The target was the transcription elongation factor GreA from Chloroflexota.

Target sequence: MTNDSVPITKDGLKKLEAELDELRNTRRAEIAEIIRDAQELGPDQLDGQYEDAKNQQAFLEGRIGEIERILDNAEVIDEKAAHRSKQIRIGSKVTVRVGRSKKSQTYQLVGPAEANPGEGRISHESPVGKALIDKESGDRVKVETPSGSIVMHITTIS

Starting minibinder sequence: SNESLEDRIGDVFIEAQEAMLKAAKEGKNLSAEERKEILRAKAREILESPEEVEKALEFFAYLYEN

Backbone model:
């Protein structure tokens, strides 16, 4: 991936657009009102509530800018092509088992902008994502880390 | 049976992911700090020492987040 494009799934794009709309059209106004109300109380009443609201405003505006940047550079991942591939590609859903654990996990390989390992989305640029790219069902993948190594067994690609 | 540290770390990842998905399905995006705390809690339930817990957290950060 070059520095000019941000790969994202259709669902990820939809979620970011919805979040941006909420931030721009609802949260911005809510926080502005909180700040305005705090300012009407005078300087000796502003310590905690005003500063908290200003911190929320800073996070809000930062998040808006981040989403705008992602959307300006977004490229939608071809998930149908990934589904048809026998090899893991960006967009693939992969079921793996770590070590000899009897449980398995399913991940989707995505771009960094929507990666969330806890929700099952792994960046194709992460060490696990890189190790999984181009592998096939049945492969064993050993991933080295500074703390040691972990073996993943690929059971299903869909 | 899962007796090696690697196997028990695998179980931590699975259970942490299940907990994160449950927390997120109706709620807001969990922050990175909130996800780390869920992972730490699960690691403490399954692993046997603080050193093992920190190793699991390091593996997760290295393998999955960047």
């Amino acid at each position: 991936m070059t520095n000019d494009s941000v790969p994202i799934t259709k669902d990820g794009l939809k979620k970011l657009e919805a979040e941006l709309d909420e931030l721009r059209n609802t949260r911005r106004a809510e926080i502005a009102e909180i700040i305005r109300d705090a300012q009407e109380l005078g300087p000796d009443q502003l310590d905690g509530q005003y500063e908290d609201a200003k911190n929320q405003q800073a996070f809000l505006e930062g998040r808006i800018g981040e989403i705008e940047r992602i959307l300006d550079n977004a490229e939608v991942i071809d998930e149908k092509a990934a589904h048809r591939s026998k090899q893991i590609r960006i967009g693939s859903k992969v079921t793996v088992r770590v070590g000899r654990s009897k449980k398995s996990q399913t991940y989707q390989l995505v771009g960094p902008a929507e990666a969330n390992p806890g929700e099952g989305r792994i960046s194709h640029e992460s060490p696990v994502g890189k190790a999984l790219i181009d592998k096939e069902s049945g492969d064993r993948v050993k991933v080295e880390t500074p703390s040691g190594s972990i073996v993943m067994h690929i059971t299903t690609i869909s | 049976s899962n007796e090696s540290l690697e196997d028990r770390i695998g179980d931590v990842f699975i259970e942490a992911q299940e907990a994160m998905l449950k927390a997120a399905k109706e709620g807001k995006n969990l922050s990175a700090e909130e996800r780390k705390e869920i992972l730490r809690a699960k690691a403490r339930e399954i692993l046997e020492s603080p050193e093992e817990v920190e190793k699991a957290l390091e593996f997760f950060a290295y393998l999955y987040e960047n």

All structures and effects on binding described here were predicted by computation, and none was measured.

The first mutant, Y62F+Y64S, altered the binder's third helix. Tyr62 had rested against target Pro127, Thr145 and Pro146, while Tyr64 had hydrogen-bonded to target Tyr107 and touched Pro117, Ile122 and Val128. On first assessment, the pair seemed to hurt predicted binding, and the starting design remained the reference for comparison. No reliable bound arrangement emerged, although serine was probably too small to cover the hydrophobic patch.

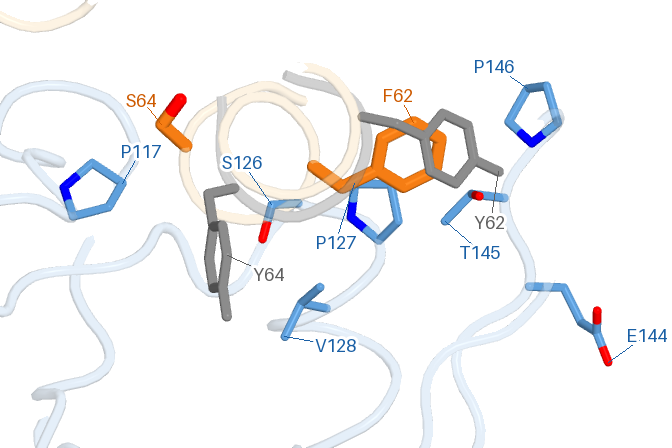
Y62F+Y64S near target Pro117, Pro127, Val128 and Thr145, with old side chains in gray, new ones in orange and target residues in blue. These views use one predicted model apiece and draw its polar contacts as dashes; a bond that most other predictions lack is treated as absent in the text.

Y64M+E65R replaced the same Tyr64 along with binder Glu65, a loop residue without a stable partner. This mutant was predicted to bind about as well as the reference. Met64 kept the tyrosine's packing without its hydrogen bond, and Arg65 reached target Pro127, suggesting that nonpolar bulk mattered more than the hydroxyl at position 64.

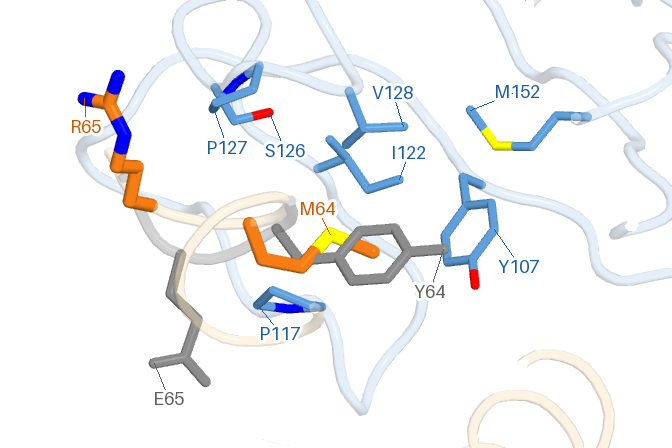
Y64M+E65R beside target Tyr107, Pro117, Ile122, Pro127 and Val128.

In N2H+A24H, histidines replaced binder Asn2, which grazed target Arg100, and Ala24, which grazed target Glu119 from the first helix. The pair appeared inconsequential for computed binding. His2 found no lasting partner, and His24 leaned on Glu119, apparently too peripheral a contact to matter.

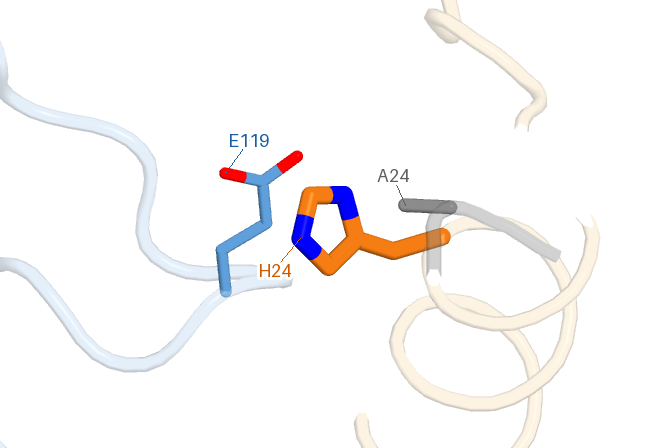
A24H beside target Glu119.

A24Y+R35S placed a larger ring at binder position 24 and shortened Arg35, which brushed target Asn116 from the second helix. The binder's modelled hold was essentially unchanged. Tyr24 lay against target Glu119, while binder Tyr64 lost its hydrogen bond to target Tyr107.

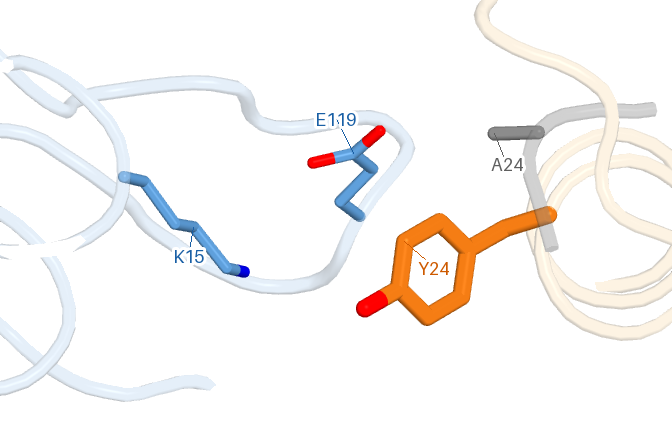
A24Y with target Lys15 and Glu119.

F13L+I14A reduced neighbouring side chains on the first helix, where Phe13 had skimmed target Gln105 and Ile150, and Ile14 had pressed on target Lys103 and Gln105. Incorporating them boosted predicted affinity greatly, and this mutant became the reference. Leu13 lightly touched target Val98 and Gln105, and Ala14 kept the isoleucine's partners. Target Lys102 gained a salt bridge from binder Glu3 and a hydrogen bond to its backbone from binder Asp11. Smaller side chains may have let the helix settle better against the target's strand and loop, but neither replacement was tested alone.

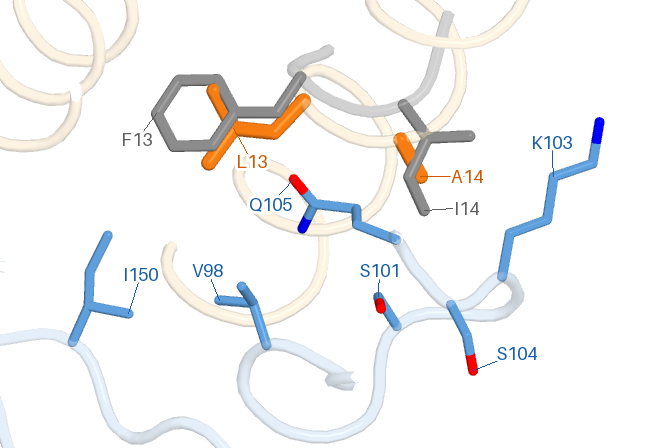
F13L+I14A facing target Val98, Lys103, Gln105 and Ile150.

D11L+F60M replaced binder Asp11, which engaged target Ser101 and Lys102, and Phe60, which lay on target Pro117. Predicted binding stayed flat. Leu11 packed against target Lys103 and bonded to Ser101 through its own backbone, perhaps offsetting the absence of a stable contact at Met60.

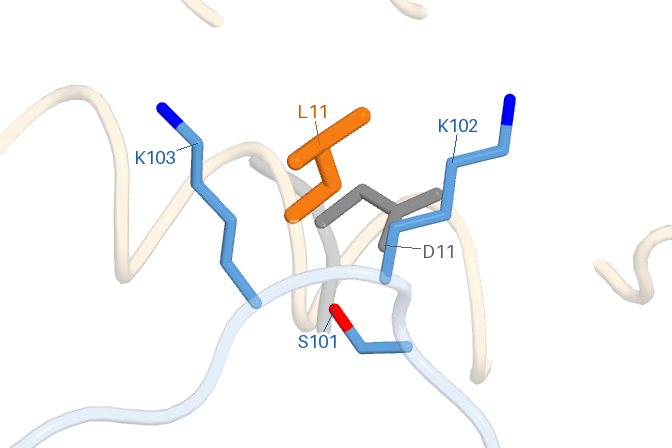
D11L beside target Ser101, Lys102 and Lys103.

L21Q+L63A changed binder Leu21, next to target Glu119, and Leu63, which covered target Val128, Val143 and Thr145. The combination seemed neutral in the prediction. Gln21 still met Glu119, and Ala63 lost the packing but kept a main-chain hydrogen bond with Val128. A new contact between binder Tyr64 and target Met152 may have compensated.

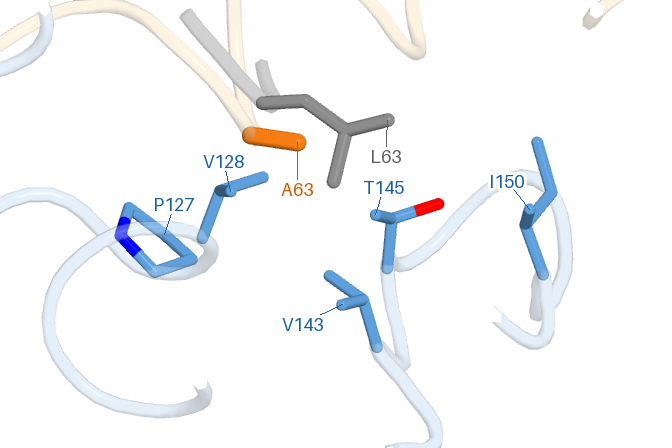
L63A near target Val128, Val143 and Thr145.

E3A+G10K removed the binder's salt bridge to target Lys102 and added a long side chain at Gly10, close to target Val98, Ser101 and Gln105. The mutant was predicted to bind far worse and could not be placed with confidence. Lysine plausibly crowded the spot where glycine let the first helix approach the target, especially as the preceding mutant had lost the same bridge harmlessly.

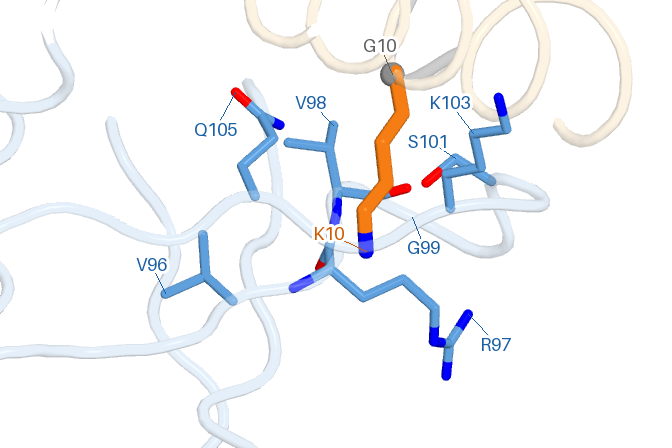
G10K laid onto the reference pose, near target Val98, Ser101 and Gln105.

M20T+N66I altered binder Met20, which met target Gly118, and the terminal Asn66, which met target Pro127. In the reference, they appeared to make little difference to computed binding. Thr20 retained Gly118, and Ile66 moved to target Pro117. New hydrogen bonds to target Gln105 and Asn116 may have balanced losses at Lys102.

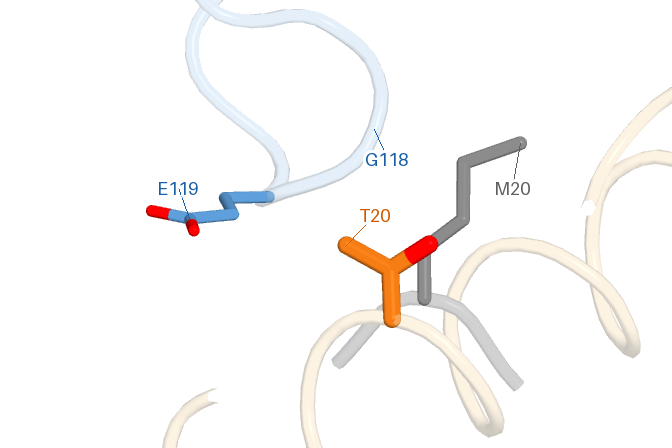
M20T beside target Gly118 and Glu119.

D11K+L63A reversed the binder's charge next to target Ser101 and Lys102 and again removed the leucine over target Val128, Val143 and Thr145. The modelled hold remained about the same. Lys11 only grazed Ser101, Ala63 kept its backbone bond, and binder Tyr64 again reached target Met152. Neither original side chain seemed essential in this reference.

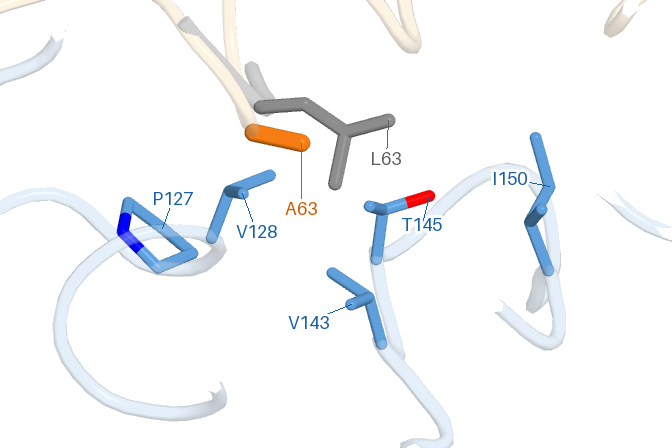
L63A with target Pro127, Val128, Val143, Thr145 and Ile150.

F59N+Y62F changed aromatic residues of the third helix: Phe59, against target Thr145, Gly148 and Ile150, and Tyr62, against target Pro127, Thr145 and Pro146. Incorporating them reduced predicted affinity. The binder shifted, with Asn59 bonding to Thr145 and touching Ile150, and Phe62 moving to target Tyr107, Ile122 and Val128. Binder Glu6 lost its bond to the backbone of target Val151. A small amide probably substituted poorly for a ring on this largely nonpolar surface, though Y62F may have contributed.

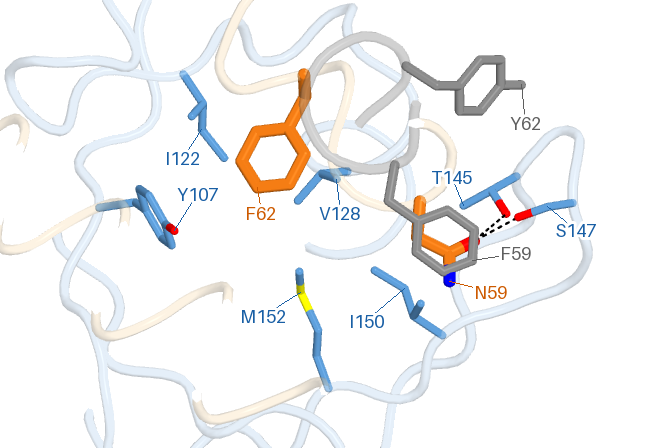
F59N+Y62F among target Tyr107, Ile122, Val128, Thr145 and Ile150.

D7E+L13Q lengthened binder Asp7, which bonded to the backbone of target Arg100, and put a polar residue at position 13, beside target Val98 and Gln105. Predicted binding fell sharply. Glu7 touched target Arg100 and Ser101 without the hydrogen bond, while Gln13 kept the leucine's faint contacts. The loop may have required the shorter reach of aspartate, but a cost from glutamine could not be excluded.

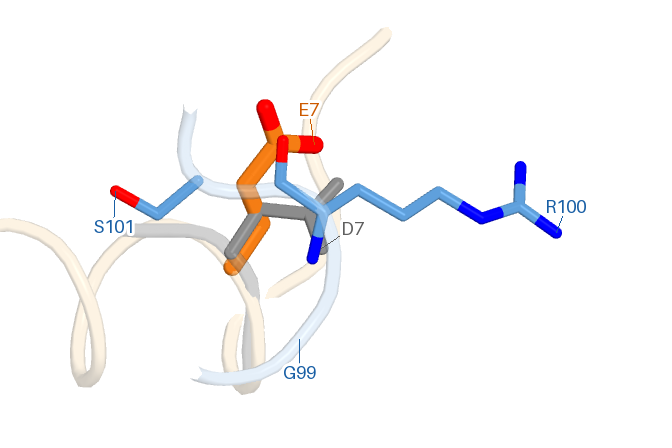
D7E beside target Gly99, Arg100 and Ser101.

E6D+E65F shortened binder Glu6, which lay on target Gly99 and bonded to the Val151 backbone, and replaced Glu65, which grazed target Pro117. The pair seemed to hurt computed binding. Asp6 merely brushed target Val98, Ser149 and Ile150, and Phe65 had no stable partner. Aspartate was probably too short to reach the strand's backbone.

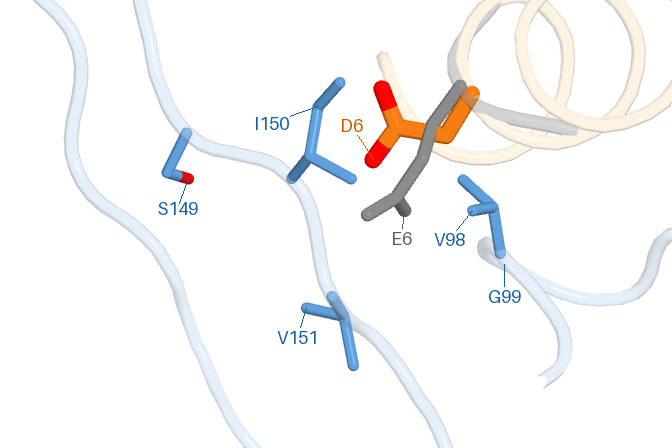
E6D near target Gly99, Ile150 and Val151.

E18W+Y64S replaced binder Glu18, salt-bridged to target Lys103, and Tyr64, seated on target Tyr107, Pro117, Ile122 and Val128. This mutant was predicted to bind worse. Trp18 made no lasting contact, and Ser64 retained only Pro117. This fitted a need for bulk at position 64, although the lost charge pair may also have counted.

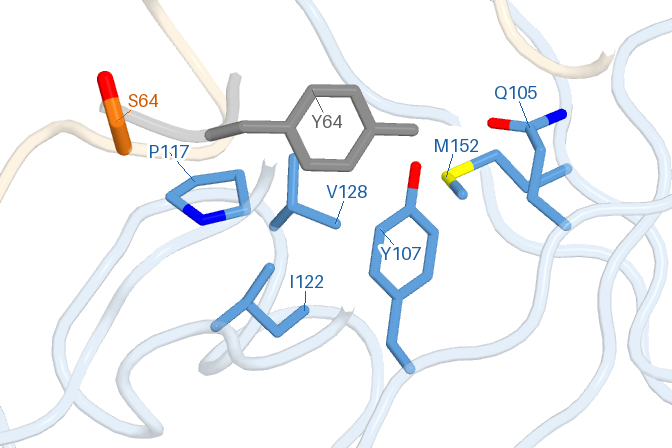
Y64S with target Tyr107, Pro117, Ile122 and Val128.

R35N+K55S exchanged long, basic binder residues for short, polar ones. Arg35 had skimmed target Asn116 and Gly118, and Lys55 had leaned on target Ser147 from the third helix. The pair appeared favorable to predicted binding and was carried forward in a new reference. Asn35 packed against target Pro117, and Ser55 hydrogen-bonded to Ser147. Binder Ile9, Met20 and Glu58 gained contacts with target Ile150, Pro117 and Thr145, respectively. Shorter side chains may have allowed a closer fit to both target loops, though their separate contributions were unresolved.

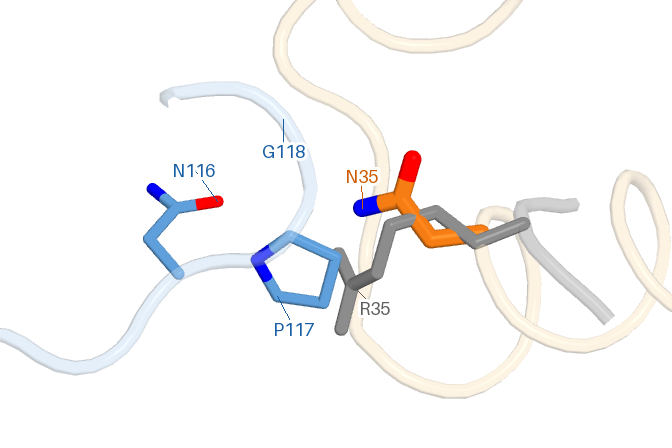
R35N beside target Asn116, Pro117 and Gly118.

E18Y+F60L changed binder Glu18, now without a steady partner, and Phe60, which rested on target Pro117. The modelled hold loosened greatly. Neither new residue engaged the target, and binder Met20 and Asn35 also left Pro117. Aromatic rings pack well on proline, but F60M had been tolerated earlier, so the cause may have been leucine's branched shape, the newer reference's fit, or Tyr18.

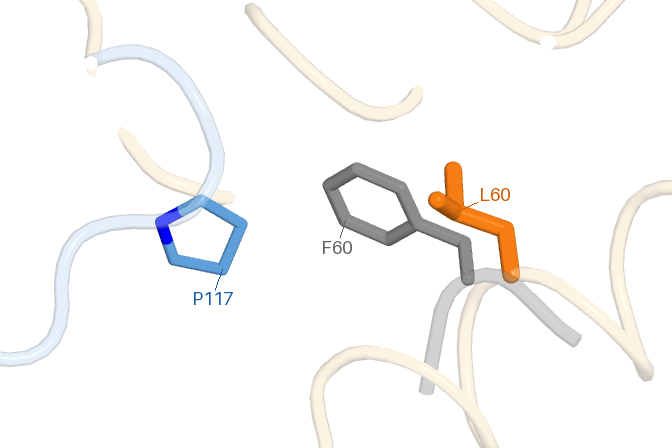
F60L beside target Pro117.

S55N+E65W enlarged binder Ser55, bonded to target Ser147, and Glu65, which grazed target Ser126 and Pro127. Incorporating them lowered predicted affinity. Asn55 kept the bond and Trp65 the same light touches, so the contacts did not explain the decline.

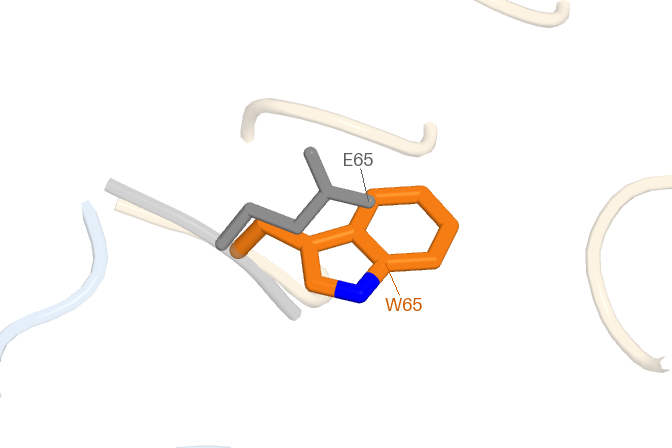
E65W, with no target residue near enough to be drawn.

E6L+Q17A replaced first-helix residues that hydrogen-bonded to the target's backbone, Glu6 at Val151 and Gln17 at Thr106. Computed binding dropped steeply. Leu6 only brushed target Ser149 and Ile150, and Ala17 scarcely reached target Gln105 and Tyr107. Nonpolar side chains could not supply those bonds, which had probably held the helix in register.

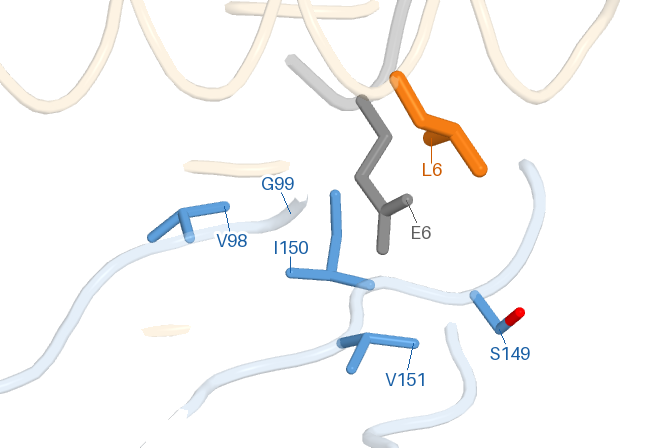
E6L near target Ser149, Ile150 and Val151.

The best design overall carried F13L+I14A+R35N+K55S. It had a confidently modelled interface and was predicted to bind far better than the starting design.

Final sequence: SNESLEDRIGDVLAEAQEAMLKAAKEGKNLSAEENKEILRAKAREILESPEEVESALEFFAYLYEN

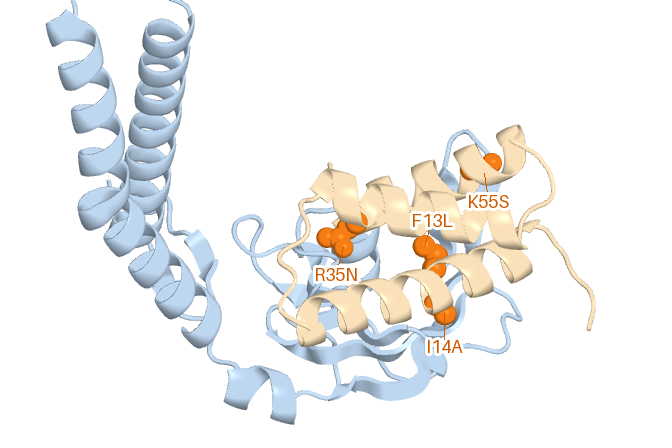
The final complex, with the target in pale blue, the binder in pale orange and side chains that differ from the start as orange spheres.

Taken together, the predictions favored a first helix fastened to the target's backbone by polar side chains of suitable length: binder Glu6 to target Val151, Asp7 to Arg100, and Gln17 to Thr106. They also favored a compact face toward target Lys103 and Gln105, formed by binder Gly10, Leu13 and Ala14. Short polar residues at binder positions 35 and 55 suited the target loops around Pro117 and Ser147.

On the third helix, the predictions favored large hydrophobic side chains. In the final model, binder Phe59 covered target Val128, Val143, Ile150 and Met152, while Phe60, Tyr62, Leu63 and Tyr64 spread over the target surface around Tyr107, Pro117, Ile122 and Pro127. Binder positions 11, 20, 21, 24 and 63 tolerated change in the references tested, and the salt bridge to target Lys102 appeared dispensable. Since replacements came in pairs, individual assignments remained inferences, but the predictions argued against bulk at binder position 10, altered acid length at 6 or 7, nonpolar residues at 6 and 17, and small polar residues at 59 or 64.